Substitutions in a minibinder against a bacterial ubiquinone biosynthesis O-methyltransferase

The surface that the binder covered on its target, a bacterial ubiquinone biosynthesis O-methyltransferase, spanned several strands and the neighbouring helices and loops. Phenylalanines and a methionine lay there among lysines, histidines and glutamines. The 73-residue binder met this surface mainly with its second strand, its second helix and the loop between them. All structures and binding effects described here were computed, and none was measured.

Target sequence: MNHTWDNHWSFNFRNDPKRLGFVLARYKFCSKMAPDQARILELGCSSGIGVPLLSKKAKSYVGVDLDFQALESAKDNFKHSGLTFLYEDFMGKTFGQFDVVVSLDVVEHILPQYEETYFETVIKNLDSDGICMIGTPNETSSPYASEYSKLGHVNLFSQQRLAAAIKKYFHQAFSFGLNDEIVHTGYAPMAHYLLCVGCHKK

Starting binder sequence: MKEKVKEVLEKLRKIIEENKYDDSFEFSELIEDEKGDEYSFKFYDDRPNLSEDDIERILSIAERILRILLLGE

Co-folded model of the target and the binder:
């Protein structure tokens, strides 16, 4: 029963628990960056693995995902009045005005011709003072990625390209790398995962 | 470490004030936490005529980043 509900993160927990730790470190960073009492939108929330971290100090949280089974698992696991889960393709849509938009492990699955629409979606859901936090695997990690990871990666980023993409829509971009659980600002080609914070929308 | 955060923020504020009418500017600082791990804190802005509100928002974000990196907060 529960194995069919939460197939992605149940699989990672049972088969590669270190990966779960790496993913949670990304959300921990995002939680620390979010203002207290923030209205948070997560684009691509999956089964809600980040919800306990993102919603801890949030005024409200809205998660949007196109994976019905994952989203039903999120709804079952997280039931209180401050949380909303929407089964939708979010591209081009507005869900409100938010202080923070988080989108981790999504943009690498967006075909390059739709990349502009993806970032415009982020922008249209942000208040004038809002920030975005976009995370994605580093393109330099592709040769070492599992075959499962490579199947869906149609839009790979370097740190420079991710920052440049965000700067088209935000006046500032702050770039970070993550290796395992460690957030750093070291040599970008060695980072396994990229996270970029966009501030002050244009 | 709290003094280091303040020091970097004061440097950033000074650079912003000196360059707020320019087409763009950048700020780069290499900082070290208590464990000796080094971080590159970089800032770039491409707006001329930054307002006082813009500057305070920039400094607020920078402070949050610096506290995460240096203080683990």
């Amino acid at each position: 029963m529960n194995h069919t509900w939460d197939n992605h993160w149940s699989f990672n927990f049972r088969n590669d628990p270190k990966r779960l730790g790496f993913v949670l470190a990304r959300y921990k960073f995002c939680s620390k960056m979010a203002p207290d009492q923030a209205r948070i939108l997560e684009l691509g929330c999956s089964s809600g693995i980040g919800v306990p971290l993102l919603s801890k100090k949030a005024k409200s949280y809205v998660g949007v995902d196109l994976d019905f089974q994952a989203l039903e698992s999120a709804k079952d696991n997280f039931k209180h009045s401050g949380l909303t889960f929407l089964y939708e393709d979010f591209m081009g849509k507005t869900f409100g005005q938010f202080d923070v938009v988080v989108s981790l492990d999504v943009v690498e699955h967006i075909l390059p011709q739709y990349e502009e629409t993806y970032f415009e979606t982020v922008i249209k859901n942000l208040d004038s003072d809002g920030i975005c936090m976009i995370g994605t695997p580093n393109e330099t990690s592709s040769p070492y990625a599992s075959e499962y990871s490579k199947l869906g990666h149609v839009n790979l980023f370097s740190q420079q390209r991710l920052a440049a993409a965000i700067k088209k829509y935000f006046h500032q971009a702050f770039s970070f790398g993550l290796n395992d659980e460690i957030v750093h600002t070291g040599y970008a080609p060695m980072a396994h995962y990229l996270l970029c914070v966009g501030c002050h929308k244009k | 470490m709290k003094e280091k955060v303040k020091e970097v923020l004061e440097k950033l504020r000074k650079i912003i004030e000196e360059n707020k009418y320019d087409d763009s500017f950048e700020f780069s600082e290499l900082i070290e936490d208590e464990k000796g791990d080094e971080y590159s804190f970089k800032f770039y802005d491409d707006r001329p005529n930054l307002s006082e509100d813009d500057i305070e928002r920039i400094l607020s974000i920078a402070e949050r980043i610096l506290r995460i990196l240096l203080l683990g907060e």

The first variant carried p.Ile65Leu in the binder's second helix, where isoleucine had rested against target Met33, Phe174 and Phe176. Predicted affinity decreased relative to the starting design. Leucine kept those partners and added target Phe29, so the contacts did not explain the loss. Ile65 was retained.

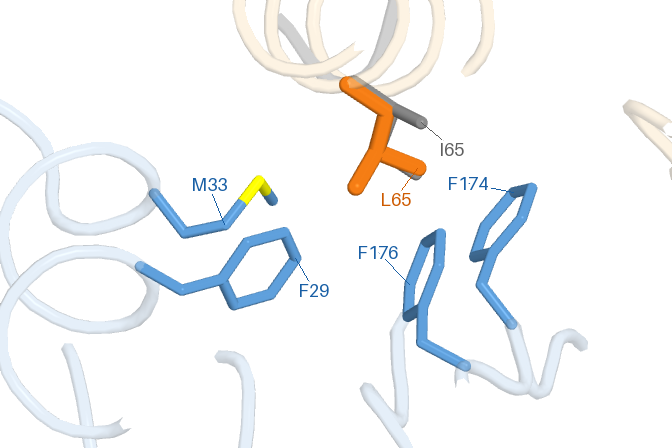
The p.Ile65Leu substitution, with the old side chain in gray, the new one in orange, and target Phe29, Met33, Phe174 and Phe176 in blue. Throughout, dashed lines are the polar contacts of just the one model drawn; the discussion ignores those that don't recur across predictions.

The next variant combined p.Phe43His with p.Ile65Met. Binder Phe43, on the second strand, had lain against target Gln172 and shared target Phe174 with Ile65. Predicted affinity decreased sharply, and the starting design stayed in place. The variant could not be placed reliably on the target, leaving its contacts unknown. Disturbing two hydrophobic partners of Phe174 at once may have been responsible.

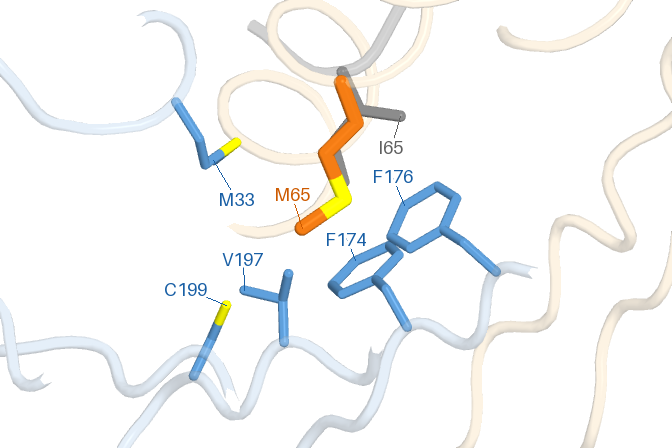
The p.Ile65Met substitution beside target Met33, Phe174, Phe176, Val197 and Cys199.

On the second strand, p.Tyr44Glu replaced a tyrosine that had leaned on target Lys167. A large increase in predicted affinity made this the best design so far. Glutamate kept the contact and added a salt bridge to the lysine, while its backbone formed a hydrogen bond with that of target Ala173. The complementary charge probably helped seat the binder's strand along the target's. Glu44 was carried forward.

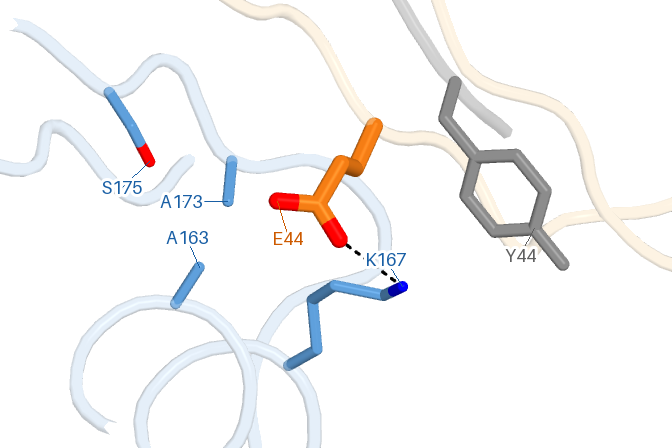
The p.Tyr44Glu substitution with target Ala163, Lys167, Ala173 and Ser175.

In the second helix, p.Ala62Val enlarged a small residue touching target Phe174. Predicted affinity decreased against the Glu44 design, and alanine stayed. Valine still touched Phe174, but binder Glu44 lost its salt bridge, and binder Lys42 lost a backbone hydrogen bond to target Ser175. Valine branches close to the backbone, which may have suited the helix poorly and shifted the neighbouring strand.

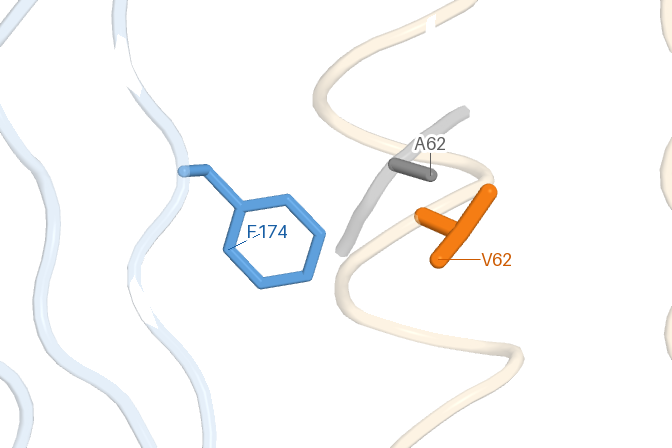
The p.Ala62Val substitution next to target Phe174.

Another variant paired p.Ile58Phe with p.Glu73Lys. Binder Ile58 had met target Gln172 from the second helix, while the terminal Glu73 had only grazed target Lys32. Predicted affinity decreased greatly, and neither substitution was kept. Lys73 remained peripheral. Phe58 reached target Phe174 as well as Gln172, but binder Phe43 lost Gln172 and the backbone bond to target Ser175 disappeared. The larger ring may have crowded the strand, although its effect was not separated from the charge reversal.

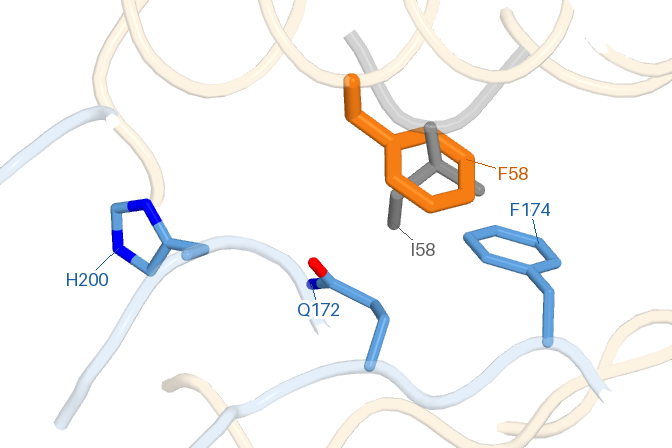
The p.Ile58Phe substitution among target Gln172, Phe174 and His200.

The substitutions p.Phe43Leu and p.Ala62Ile together altered two binder neighbours of target Phe174, the first of which had also touched target Gln172. The result was a decrease in predicted affinity, so both were set aside. The new side chains kept those partners, yet the backbone bonds to target Ala173 and Ser175 were lost. Reshaping the packing around Phe174 plausibly pulled the strands out of alignment.

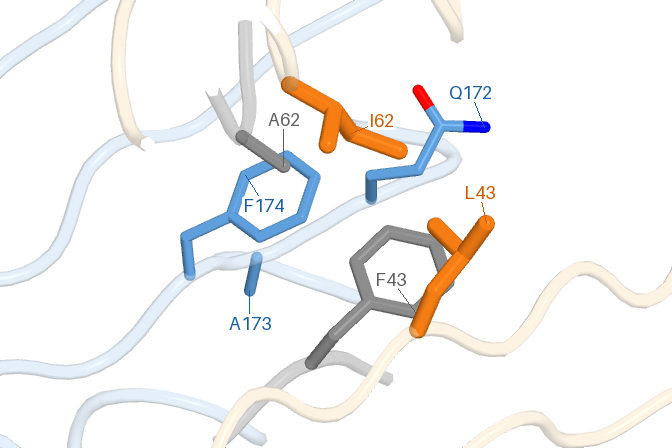
The p.Phe43Leu and p.Ala62Ile substitutions with target Gln172, Ala173 and Phe174.

Next came p.Leu30Ile with p.Arg64Tyr. Binder Leu30, on the first strand, had made no lasting contact with the target, whereas Arg64 in the second helix had lain against target Met33. Predicted affinity decreased steeply, and the pair was dropped. Ile30 likewise found no steady partner. Tyr64 touched target Lys32 and Met33, but binder Ile61, Ala62 and Ile65 lost target Cys199, Phe174 and Met33, respectively. The ring may have unseated the helix, or Ile30 may have disturbed the binder's own fold.

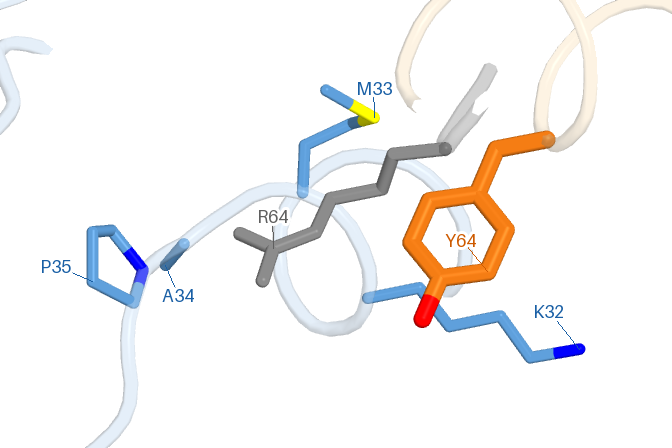
The p.Arg64Tyr substitution near target Lys32, Met33, Ala34 and Pro35.

In the following variant, p.Asp46Leu accompanied p.Ile65Met. Binder Asp46, in the loop, had formed hydrogen bonds with target His171 and a salt bridge with target Lys202. Ile65 had contacted target Phe29, Met33, Phe174 and Phe176. There was a large decrease in predicted affinity, leaving the Glu44 design ahead. The binder shifted, Leu46 only brushed target His171 and Gln172, and Met65 exchanged Phe29 for target Val197. The backbone bonds to target Ala173 and Ser175 also broke. Losing the loop's polar anchor was a likely cost, though methionine could have contributed.

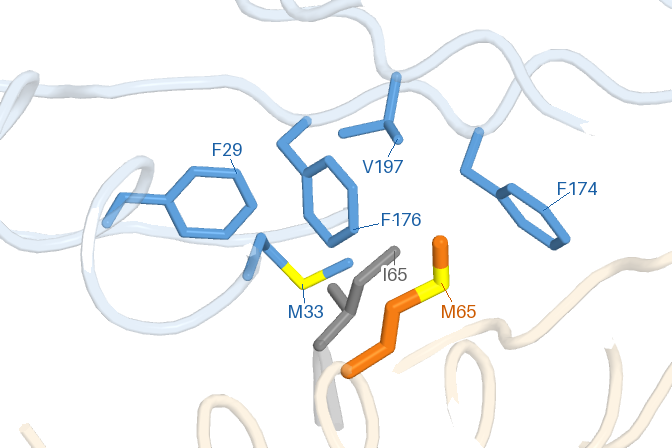
The p.Ile65Met substitution with target Phe29, Met33, Phe174, Phe176 and Val197.

Two isoleucines of the second helix changed in p.Ile58His and p.Ile68Asp. The first had touched target Gln172, and the second target Phe29, Lys32 and Met33. Predicted affinity decreased markedly, and both isoleucines stayed. His58 formed hydrogen bonds with target Gln172 and His200, while Asp68 gained a salt bridge to Lys32 but lost Met33. The new bonds probably did not repay the cost of removing hydrophobic packing and partly burying polar groups.

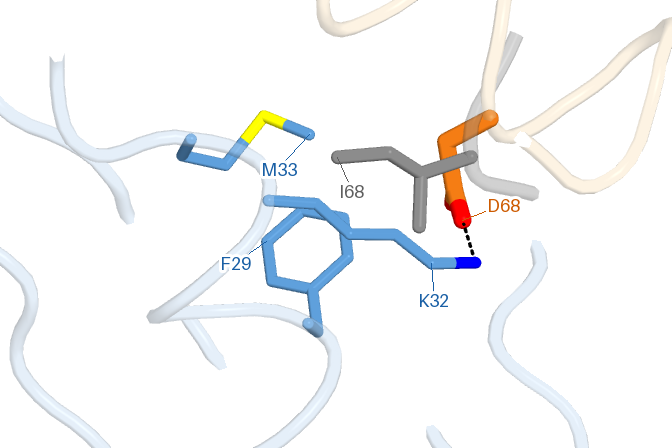
The p.Ile68Asp substitution facing target Phe29, Lys32 and Met33.

On its own, p.Ile68Val removed one carbon from the side chain that had spanned target Phe29, Lys32 and Met33. The decrease in predicted affinity was large, and valine was not kept. It fell short of Met33, and across the interface the backbone bonds to target Ala173 and Ser175 were lost. Isoleucine's reach appeared to help hold the binder in position.

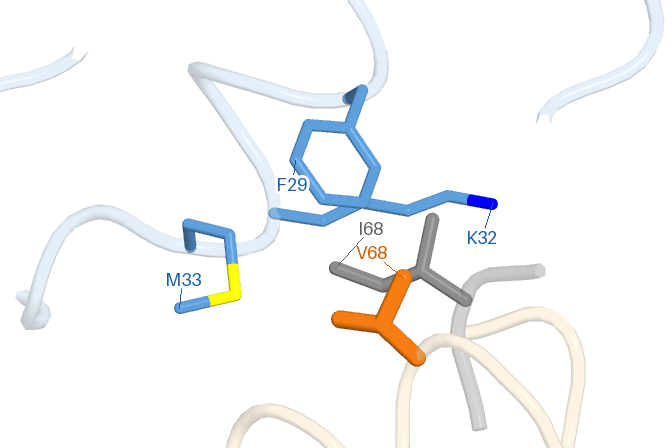
The p.Ile68Val substitution beside target Phe29, Lys32 and Met33.

Back on the second strand, p.Lys42Tyr was combined with p.Glu44Tyr. Binder Lys42 and Glu44 had made the backbone bonds to target Ser175 and Ala173, and Glu44 had also paired with target Lys167. Predicted affinity decreased substantially, so the best design so far was unchanged. Both tyrosines made only glancing contact, and binder Asp46 lost its salt bridge to target Lys202. This agreed with the earlier preference for glutamate at position 44, although Tyr42 may have shared the responsibility.

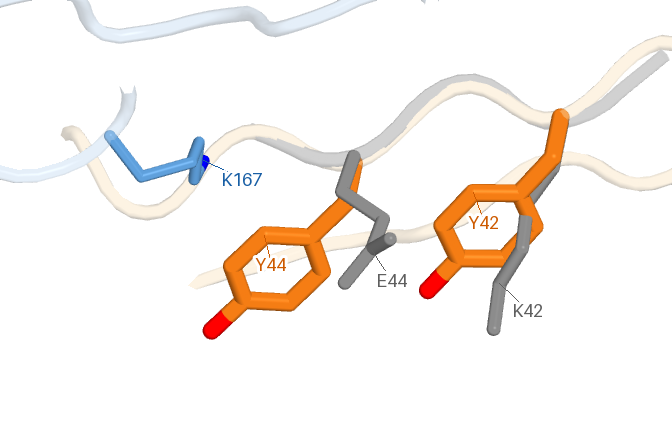
The p.Lys42Tyr and p.Glu44Tyr substitutions near target Lys167, with the old binder laid onto the new pose.

On the same strand, p.Ser40Ala came with p.Asp45Asn. Binder Ser40 had skimmed target Gln159, Ser175, Phe176 and Gly177, while Asp45 had rested against target Gln172 and hydrogen-bonded to it. Predicted affinity increased, and both substitutions joined Glu44 in the best design so far. The contacts were unchanged and offered no explanation. Alanine may have been easier to shield from water, or removing a negative charge may have helped.

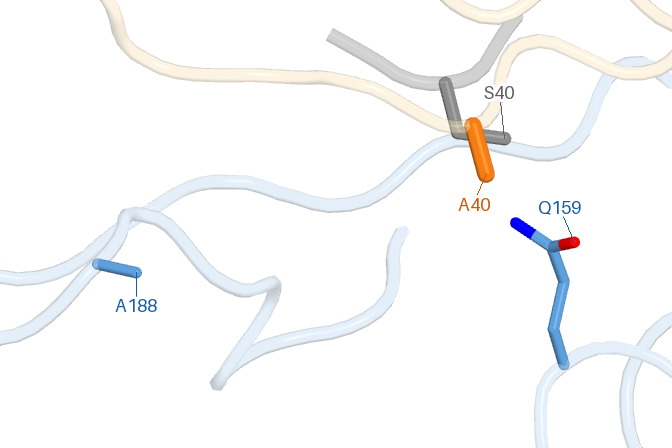
The p.Ser40Ala substitution with target Gln159 and Ala188.

On this new background, p.Ile68Thr changed the helix residue lying against target Phe29, Lys32 and Met33. Predicted affinity decreased, and Ile68 was retained. Threonine kept Phe29 and Lys32 but, like valine and aspartate, missed Met33, again suggesting a need for a sufficiently long hydrophobic side chain.

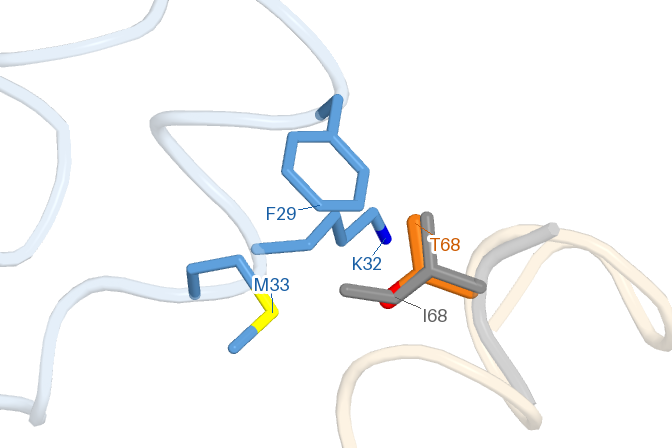
The p.Ile68Thr substitution next to target Phe29, Lys32 and Met33.

The pair p.Asn45Asp and p.Leu70Phe restored aspartate at the strand position bonded to target Gln172 and replaced a helix leucine with no regular target partner. Predicted affinity was essentially unchanged, and neither substitution was adopted. Asp45 engaged Gln172 as asparagine had, Phe70 found no steady partner, and binder Tyr39 gained contact with target Asn179. This hinted that Ala40 accounted for the earlier gain, but the accompanying Phe70 prevented a clean attribution.

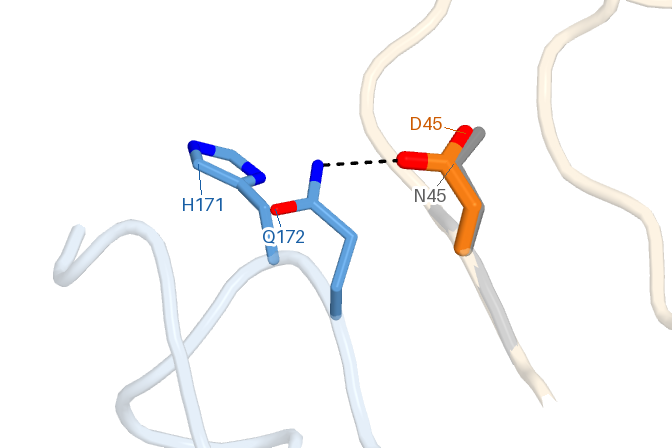
The p.Asn45Asp substitution beside target His171 and Gln172.

With p.Ala62Tyr, an aromatic ring replaced the helix alanine touching target Phe174. Predicted affinity stayed about level, and alanine was kept. Tyr62 maintained the contact, while binder Ile58 gained Phe174 and binder Phe41 lost it, perhaps an even exchange. Size alone therefore seemed an unlikely reason for the valine result, and branching near the backbone remained a plausible one.

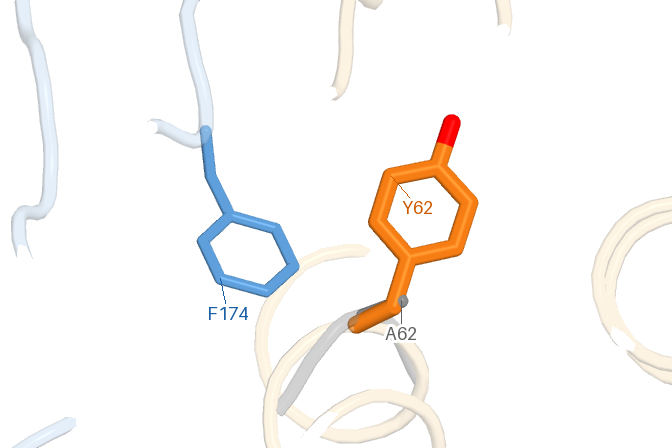
The p.Ala62Tyr substitution against target Phe174.

The best design overall carried p.Ser40Ala, p.Tyr44Glu and p.Asp45Asn. Its predicted affinity was far above that of the starting design, and its interface was modelled with confidence.

Final binder sequence: MKEKVKEVLEKLRKIIEENKYDDSFEFSELIEDEKGDEYAFKFENDRPNLSEDDIERILSIAERILRILLLGE

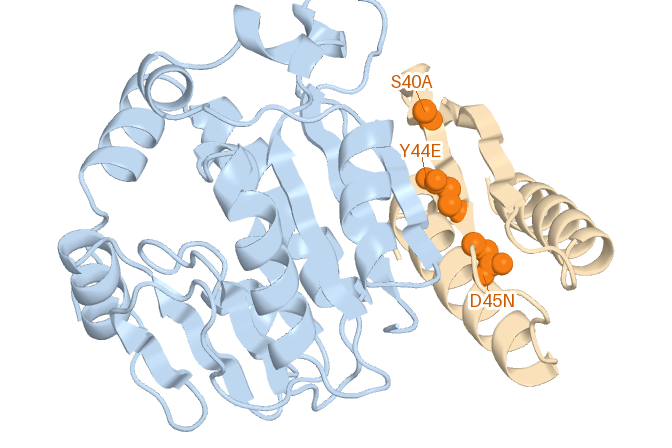
The whole final complex, with the target in pale blue, the binder in pale orange, and the side chains from p.Ser40Ala, p.Tyr44Glu and p.Asp45Asn as orange spheres.

The predictions favored a binder strand paired with the target's through backbone bonds at binder positions 42 and 44, supported by acidic side chains facing target lysines. Glu44 opposite target Lys167 gave the clearest gain, and Asp46 tied the loop to target His171 and Lys202. Binder position 45 appeared to accept either asparagine or aspartate against target Gln172, with alanine at position 40 in both cases.

They also favored a closely fitted hydrophobic centre, with binder Phe41, Phe43, Ile61, Ala62 and Ile65 around target Phe174, Leu69 against target Phe29 and Phe176, and Ile68 reaching target Met33. The changes to avoid were shorter or polar residues at binder position 68, leucine at 65 and valine at 62, where tyrosine was tolerated. The case for keeping Phe43, Asp46, Ile58 and Arg64 rested on paired substitutions and was less certain. Overall, the predictions favored preserving strand pairing and helix packing together over adding contacts at the expense of either.